# Fitting a minibinder to the surface of CheW

The binder in this study covers a largely hydrophobic patch of loops and short stretches of strand, with a helix at one edge, on the chemotaxis protein CheW from Leeia. It is a 64-residue minibinder that meets this surface with four strands.

Target sequence: MAKRISLREFQERVSQRLQSATSGQAGLSRLGVRIGDQHCLLELTQVSEVVSVPPILEVPLTREWFRGVSNIRGTLYSVTDLSHFLFRTPTGSLPGNRLLLLQSRLIDNAALMVSQIIGLRQPNQLEAVSMAQDDSKPWLGEQFRDSQGVHWQMLHIDQLVRQPEFLQINRYQ

Starting binder: MVFESEDYYRVLVDVLPSEVEREFERAYAEAEARGFEYVGDVVIGYNEDRNKALTLFLYRRKRQ

Predicted complex (target, then binder):
């Protein structure tokens, strides 16, 4: 038996954990990701799946941070480059990139590209940092520091996907 | 708007909910007449003030 699990097994285990989280065990842990150079935390219950980045078909006349669409198991998904949207820095083409498929209760058939999956973070692994909140950016939540000194930014995906800038991707108006 | 390439026929329309079926049928007929087959559709944007959804209808060139 191989020492490592296959990519398919890994994706199935992640999907199974997300399914369990949505069945009433949600809110005990957060998903750590890297978006560009920024470490971010997401509510695990807002993501339905994590997949490798499949081929993406560009859509003309859309914002530069909108990567296009991808067919994932027969369903088309929109793909947003989250680093480009948030920090105006395109995500590089690296093997660690992943798509986060969002829960349909938040937005239908939408995926966010992140630079790396870091892993689950428990609340007791993070110490809140006392900083003023920017009310004009409700998708940016609390900030934390972990035991290694790494700074983490909470992202509220439910707020992000409601922003007009996120939803209005055409360049011709 | 229509964007035709060697492999794909992409129809990008900004539609009211009441217009979706008509726009789908129009795009389907035009794409099929040009030798493309339906792949899928997805709402990729939304303008709340106009209640319009930016929708992509995607078709690919039929293979021989």

All structures here are computed, so every effect on binding is a prediction and not a measurement. Each design adds mutations to the working design, the best binder so far, and is compared with it.

## Strands 2 and 4, around CheW L57

What does R10P do on binder strand 2?

Prediction: A large loss. R10 rests against CheW L57 and hydrogen-bonds to the backbone of CheW E58, while the proline variant has no reliable bound position. Proline lacks a backbone NH and fits strands poorly, so it may distort the sheet.

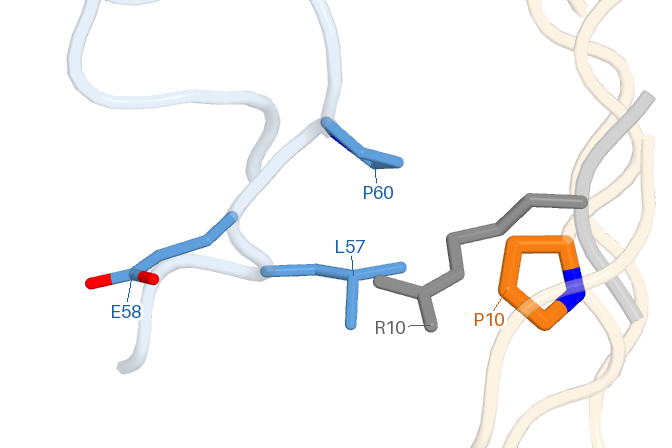
R10P beside CheW L57, E58 and P60, with the old side chain in gray, the new one in orange and target residues in blue. Each close-up shows one of several predicted models, with close polar atoms joined by dashes; the text counts only contacts that most of the models share.

How does L58M fare on strand 4?

Prediction: It ranks lower. Methionine touches CheW L57 and L76 just as leucine does, so the contacts do not explain the drop. Branched leucine may simply fit more snugly.

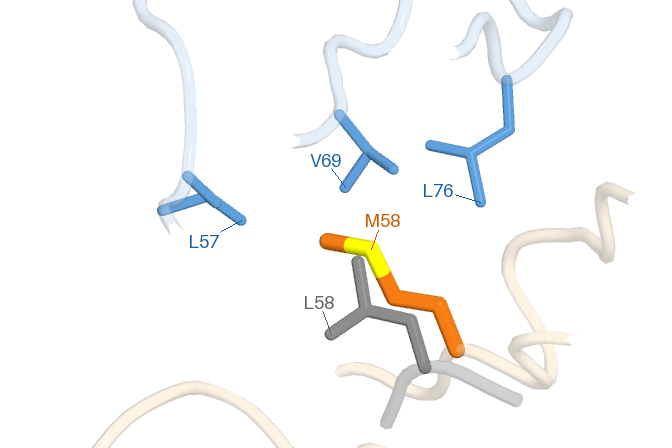
L58M with CheW L57, V69 and L76.

And L58A, at the same position?

Prediction: Computed binding goes down sharply, and the binder cannot be placed with confidence. Alanine is probably too short to bridge CheW L57 and L76. Together with methionine, it suggests that both bulk and shape matter here.

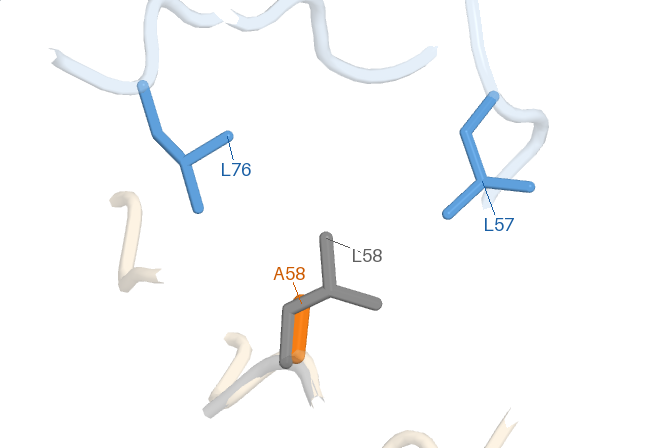
L58A overlaid on the earlier pose, near CheW L57 and L76.

## Across the face of the sheet

What happens with F3Y/R10K/L54I/L56K?

Prediction: The design ranks far lower and yields no convincing complex. The original residues meet CheW P60 and L61 (from F3), L57 and E58 (from R10), I169 and N170 (from L54), and V69 (from L56). A charged lysine facing that valine is a plausible problem, though no mutation is isolated.

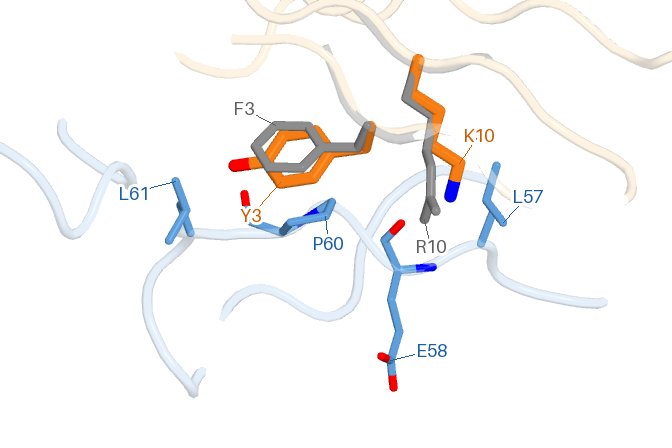
R10K and F3Y overlaid on the earlier pose, with CheW L57, E58, P60 and L61.

Where does R10M/R26K/D41T/Y59F land?

Prediction: It is tolerated, ranking about the same. M10 gives up the hydrogen bond to CheW E58 but lies against CheW L57 and P60, which suggests that bond is dispensable. Binder L12 loses its contact with CheW V59. Before and after, binder position 41 only grazes CheW L76, and positions 26 and 59 make no lasting contact. The starting binder remains the working design.

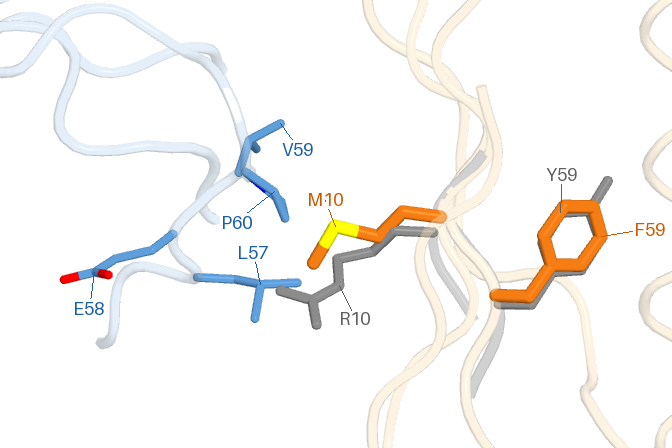
R10M and Y59F, with CheW L57, E58, V59 and P60.

What comes of R10K/G40A/G45N/L56I?

Prediction: A large loss, with the binding mode left uncertain. Binder G40 and G45 skim CheW L76 and L167 respectively, and added side chains may crowd those spots. The mutations at R10 and L56, facing CheW L57 and V69, could also contribute.

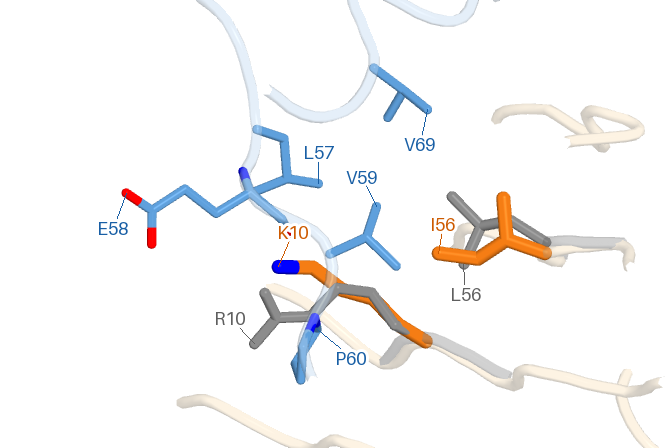
R10K and L56I overlaid on the earlier pose, near CheW L57, E58 and V69.

How about M1R/F3L/V42N/G45D?

Prediction: Strongly damaging. In the working design, M1 lies on CheW L61 and Y172, F3 on CheW P60 and L61, and V42 on CheW L76 and Y77. The variant has no dependable pose. Polar and charged groups probably suit these greasy surfaces poorly, but the mutations cannot be separated.

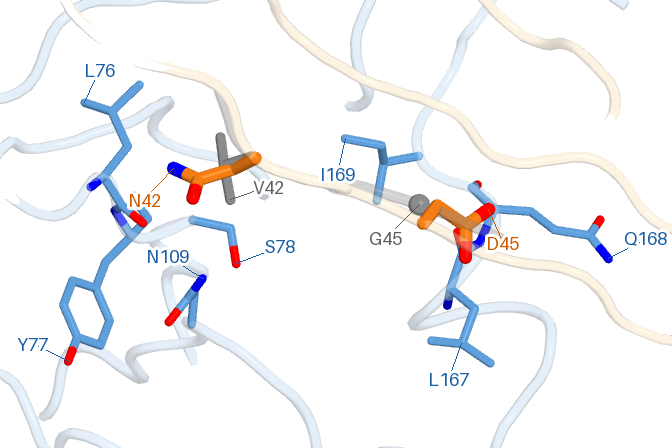
V42N and G45D overlaid on the earlier pose, near CheW L76, Y77 and L167.

What is the effect of I44W on strand 3?

Prediction: Computed binding falls steeply. Binder I44 nestles among CheW F66, S78 and I169, whereas no clear placement emerges with tryptophan. Its double ring is likely too large for the space.

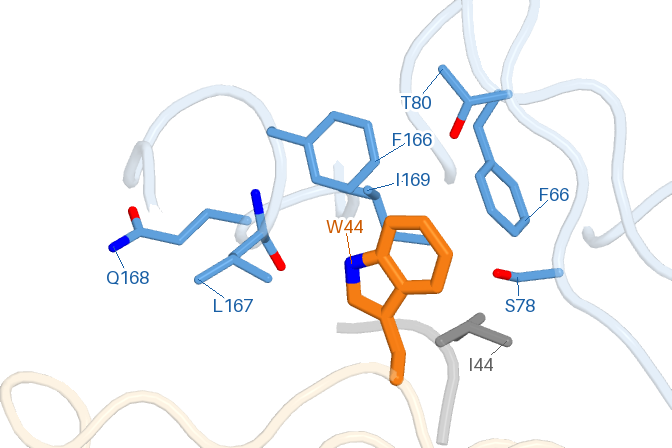
I44W overlaid on the earlier pose, among CheW F66, S78 and I169.

What does F3L do by itself?

Prediction: It ranks far lower, leaving the complex poorly defined. The ring of binder F3 sits against CheW P60 and L61. Leucine is also hydrophobic, so the missing feature may be the broad aromatic face, a common partner for proline.

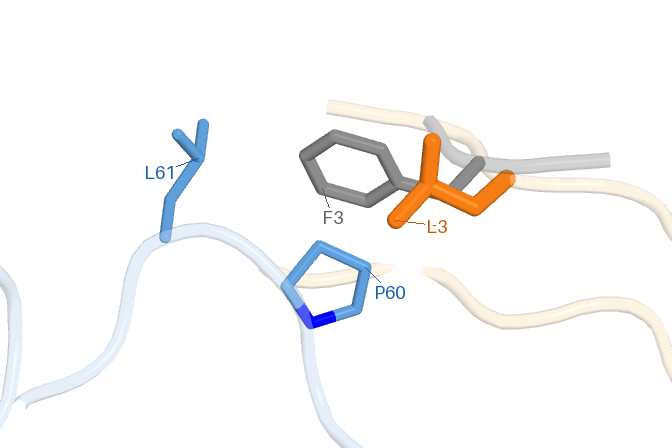
F3L beside CheW P60 and L61.

How does Y8E/D41N/Y46I/L56A compare?

Prediction: A large loss, without a trustworthy bound structure. Y8E and L56A remove hydrophobic bulk that covers CheW L57 and V69, which may account for it. Binder Y46 bonds to CheW L167 backbone to backbone, something isoleucine could in principle still do.

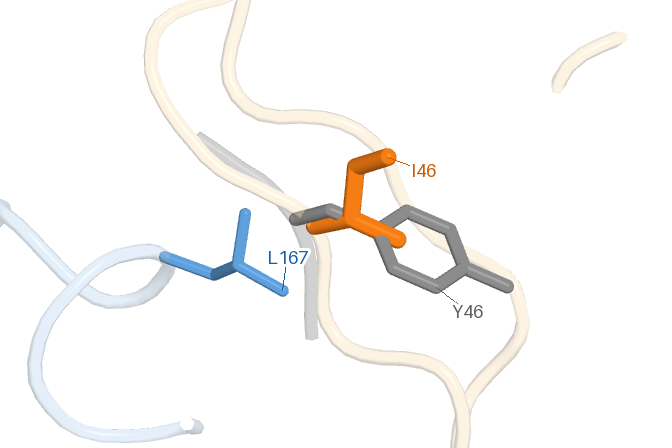
Y46I overlaid on the earlier pose, next to CheW L167.

What follows from M1G/F3R/R10W/Y46H?

Prediction: Computed binding drops a long way, and the new contacts cannot be read with confidence. Binder M1 and F3 both lean on CheW L61, and glycine and arginine would be poor substitutes there. The bulky tryptophan facing CheW L57 is another suspect.

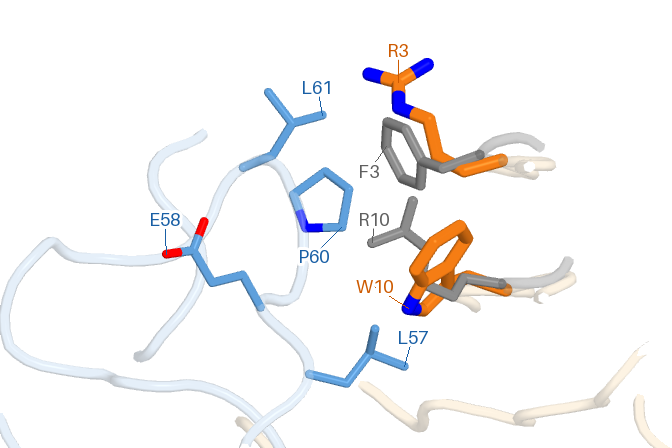
R10W and F3R, with CheW L57, E58, P60 and L61.

## Strands 3 and 4, from CheW L76 to N170

What does V42I change?

Prediction: It is advantageous. Isoleucine keeps valine's contacts with CheW L76 and Y77 and also reaches CheW S78, which binder I44 stops touching. The extra carbon probably fills the space better while preserving the beta branching that suits a strand. V42I joins the working design.

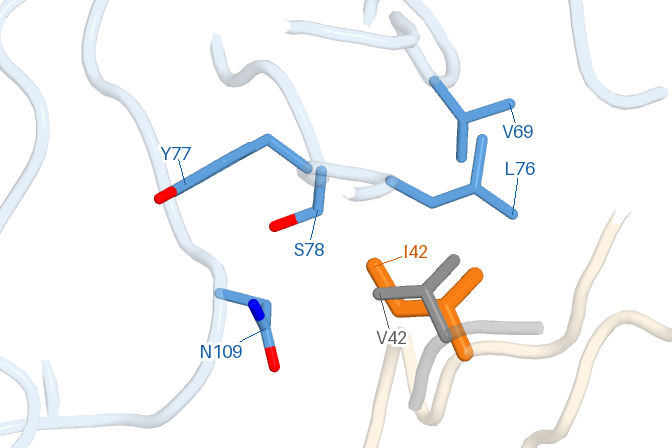
V42I with CheW L76, Y77 and S78.

Where does F3V/Y8K/L54H/L56I rank?

Prediction: Far lower, with no settled placement on the target. F3V removes the ring beside CheW P60, as the damaging F3L does. Y8K and L54H also bring polar groups toward CheW L57 and I169, so several causes are possible.

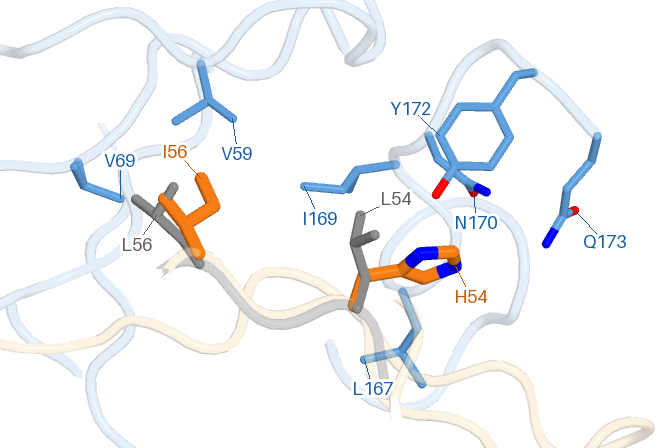
L54H and L56I overlaid on the earlier pose, near CheW V69, I169 and N170.

And F3M/R10N/L54H/L58E?

Prediction: Severely damaging. In the current working design, R10 touches CheW P60 as well as L57 and E58, and binder L58 spans CheW L57 and L76. The variant gives no credible complex. A glutamate between two target leucines is likely costly, though its share of the loss is unknown.

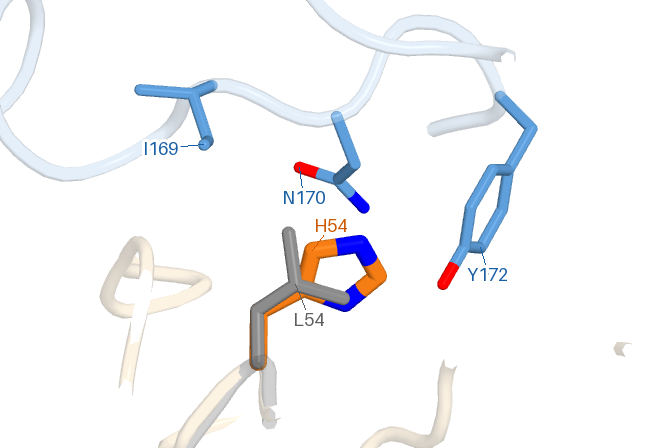
L54H overlaid on the earlier pose, with CheW I169, N170 and Y172.

What happens with G45M alone?

Prediction: A large loss, and the binder's position becomes uncertain. Binder G45 only brushes CheW L167, so lost packing is an unlikely cause. Glycine may instead let the strand come close enough for binder Y46 to make its backbone hydrogen bond.

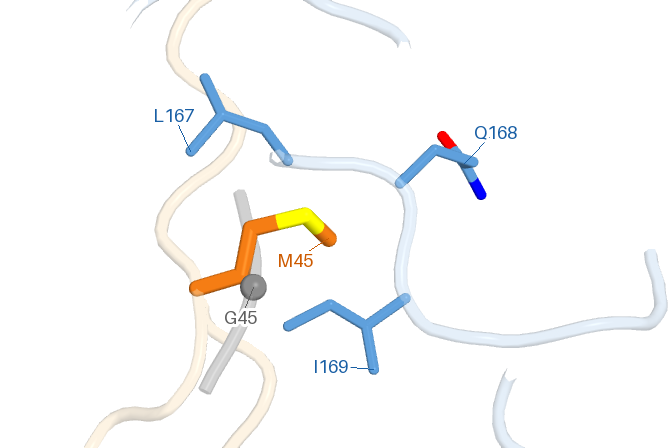
G45M overlaid on the earlier pose, beside CheW L167, Q168 and I169.

How does L54F fare?

Prediction: Computed binding goes up. Phenylalanine meets CheW I169 and N170, as leucine does, perhaps covering them more fully. Elsewhere, binder L12 gains contact with CheW P60, and binder N47 with CheW Q168, suggesting a subtle reseating. The working design now carries V42I/L54F.

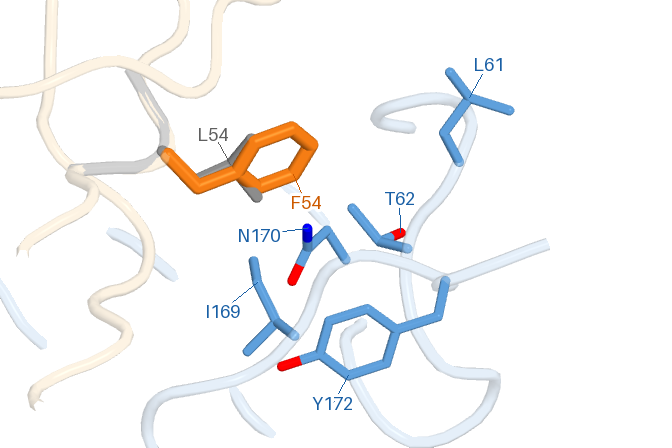
L54F among CheW L61, I169, N170 and Y172.

## The binder's loops and neighboring strands

Does D49E, in a binder loop, make a difference?

Prediction: It is tolerated, with essentially no change in rank. Neither acidic side chain holds a steady contact with CheW, which fits a neutral result. The working design keeps D49.

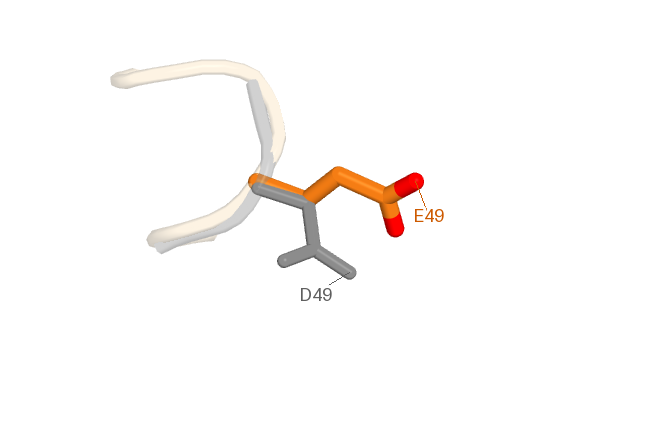
D49E, with no target residue close enough to draw.

What about Y8V/D14L/D41V/I42L?

Prediction: It ranks far lower and lacks a reliable pose. In the working design, D14 hydrogen-bonds to CheW N170, which a leucine side chain cannot do. Y8V shrinks the cover over CheW L57, and I42L moves the branch point facing CheW L76, Y77 and S78. Any of these could matter.

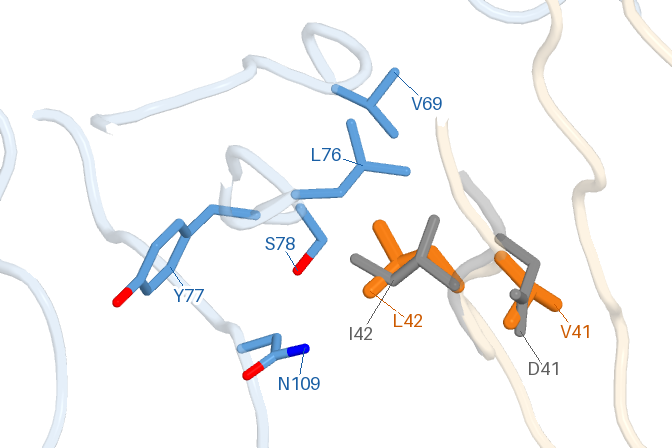
I42L and D41V, with CheW L76, Y77 and S78.

What is the effect of V2T/R10M/L16P/E48F?

Prediction: A gain. Binder F48 settles against CheW L167, where glutamate makes no lasting contact. M10 stays on CheW L57 and P60 without arginine's hydrogen bond, while binder positions 2 and 16 have no steady target partner before or after. The new aromatic contact is a plausible cause, but it is not tested alone. All four mutations are carried forward.

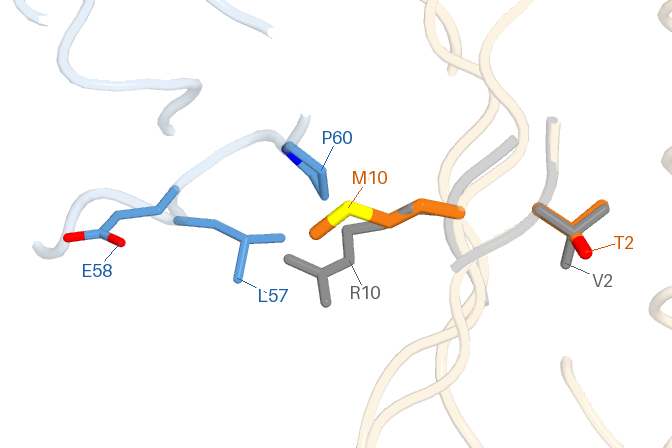
R10M and V2T, with CheW L57, E58 and P60.

## The whole interface

The best design overall carries V2T/R10M/L16P/V42I/E48F/L54F. It ranks far higher than the starting binder, and its interface is predicted with confidence.

Final binder: MTFESEDYYMVLVDVPPSEVEREFERAYAEAEARGFEYVGDIVIGYNFDRNKAFTLFLYRRKRQ

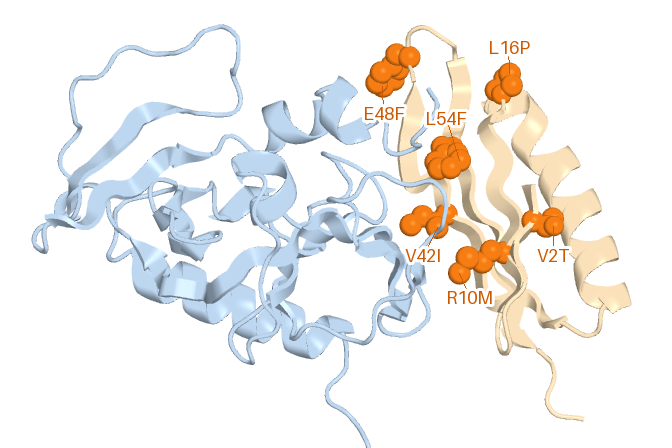
The final complex, with CheW in pale blue, the binder in pale orange and side chains that differ from the start as orange spheres.

The predictions favor a sheet whose hydrophobic side chains are closely sized to this surface. Single mutations give the clearest guidance. They favor phenylalanine at binder position 3, against CheW P60 and L61, and at position 54, against CheW I169 and N170. Isoleucine suits binder position 42, along CheW L76 to S78, and position 44, by CheW F66 and I169. Leucine is the best of the residues tried at binder position 58, and glycine is worth keeping at 45.

Other preferences rest on modeled contacts and combined mutations. Binder Y8, L12 and L56 cover CheW L57, V59 and V69 respectively, and binder F48 extends the hydrophobic contact to CheW L167. Binder position 10 appears to accept either arginine or methionine, both long and flexible. Hydrogen bonds link binder D14 to CheW N170, and the backbone of binder Y46 to that of CheW L167.

On the binder, the predictions argue against proline at 10, tryptophan at 44, added bulk at 45, a small residue at 58 and loss of the ring at 3. Less directly, they disfavor new charges on the hydrophobic face. What they reward is a modest increase in size where there seems to be room, at 42 and 54, with the surrounding packing kept intact.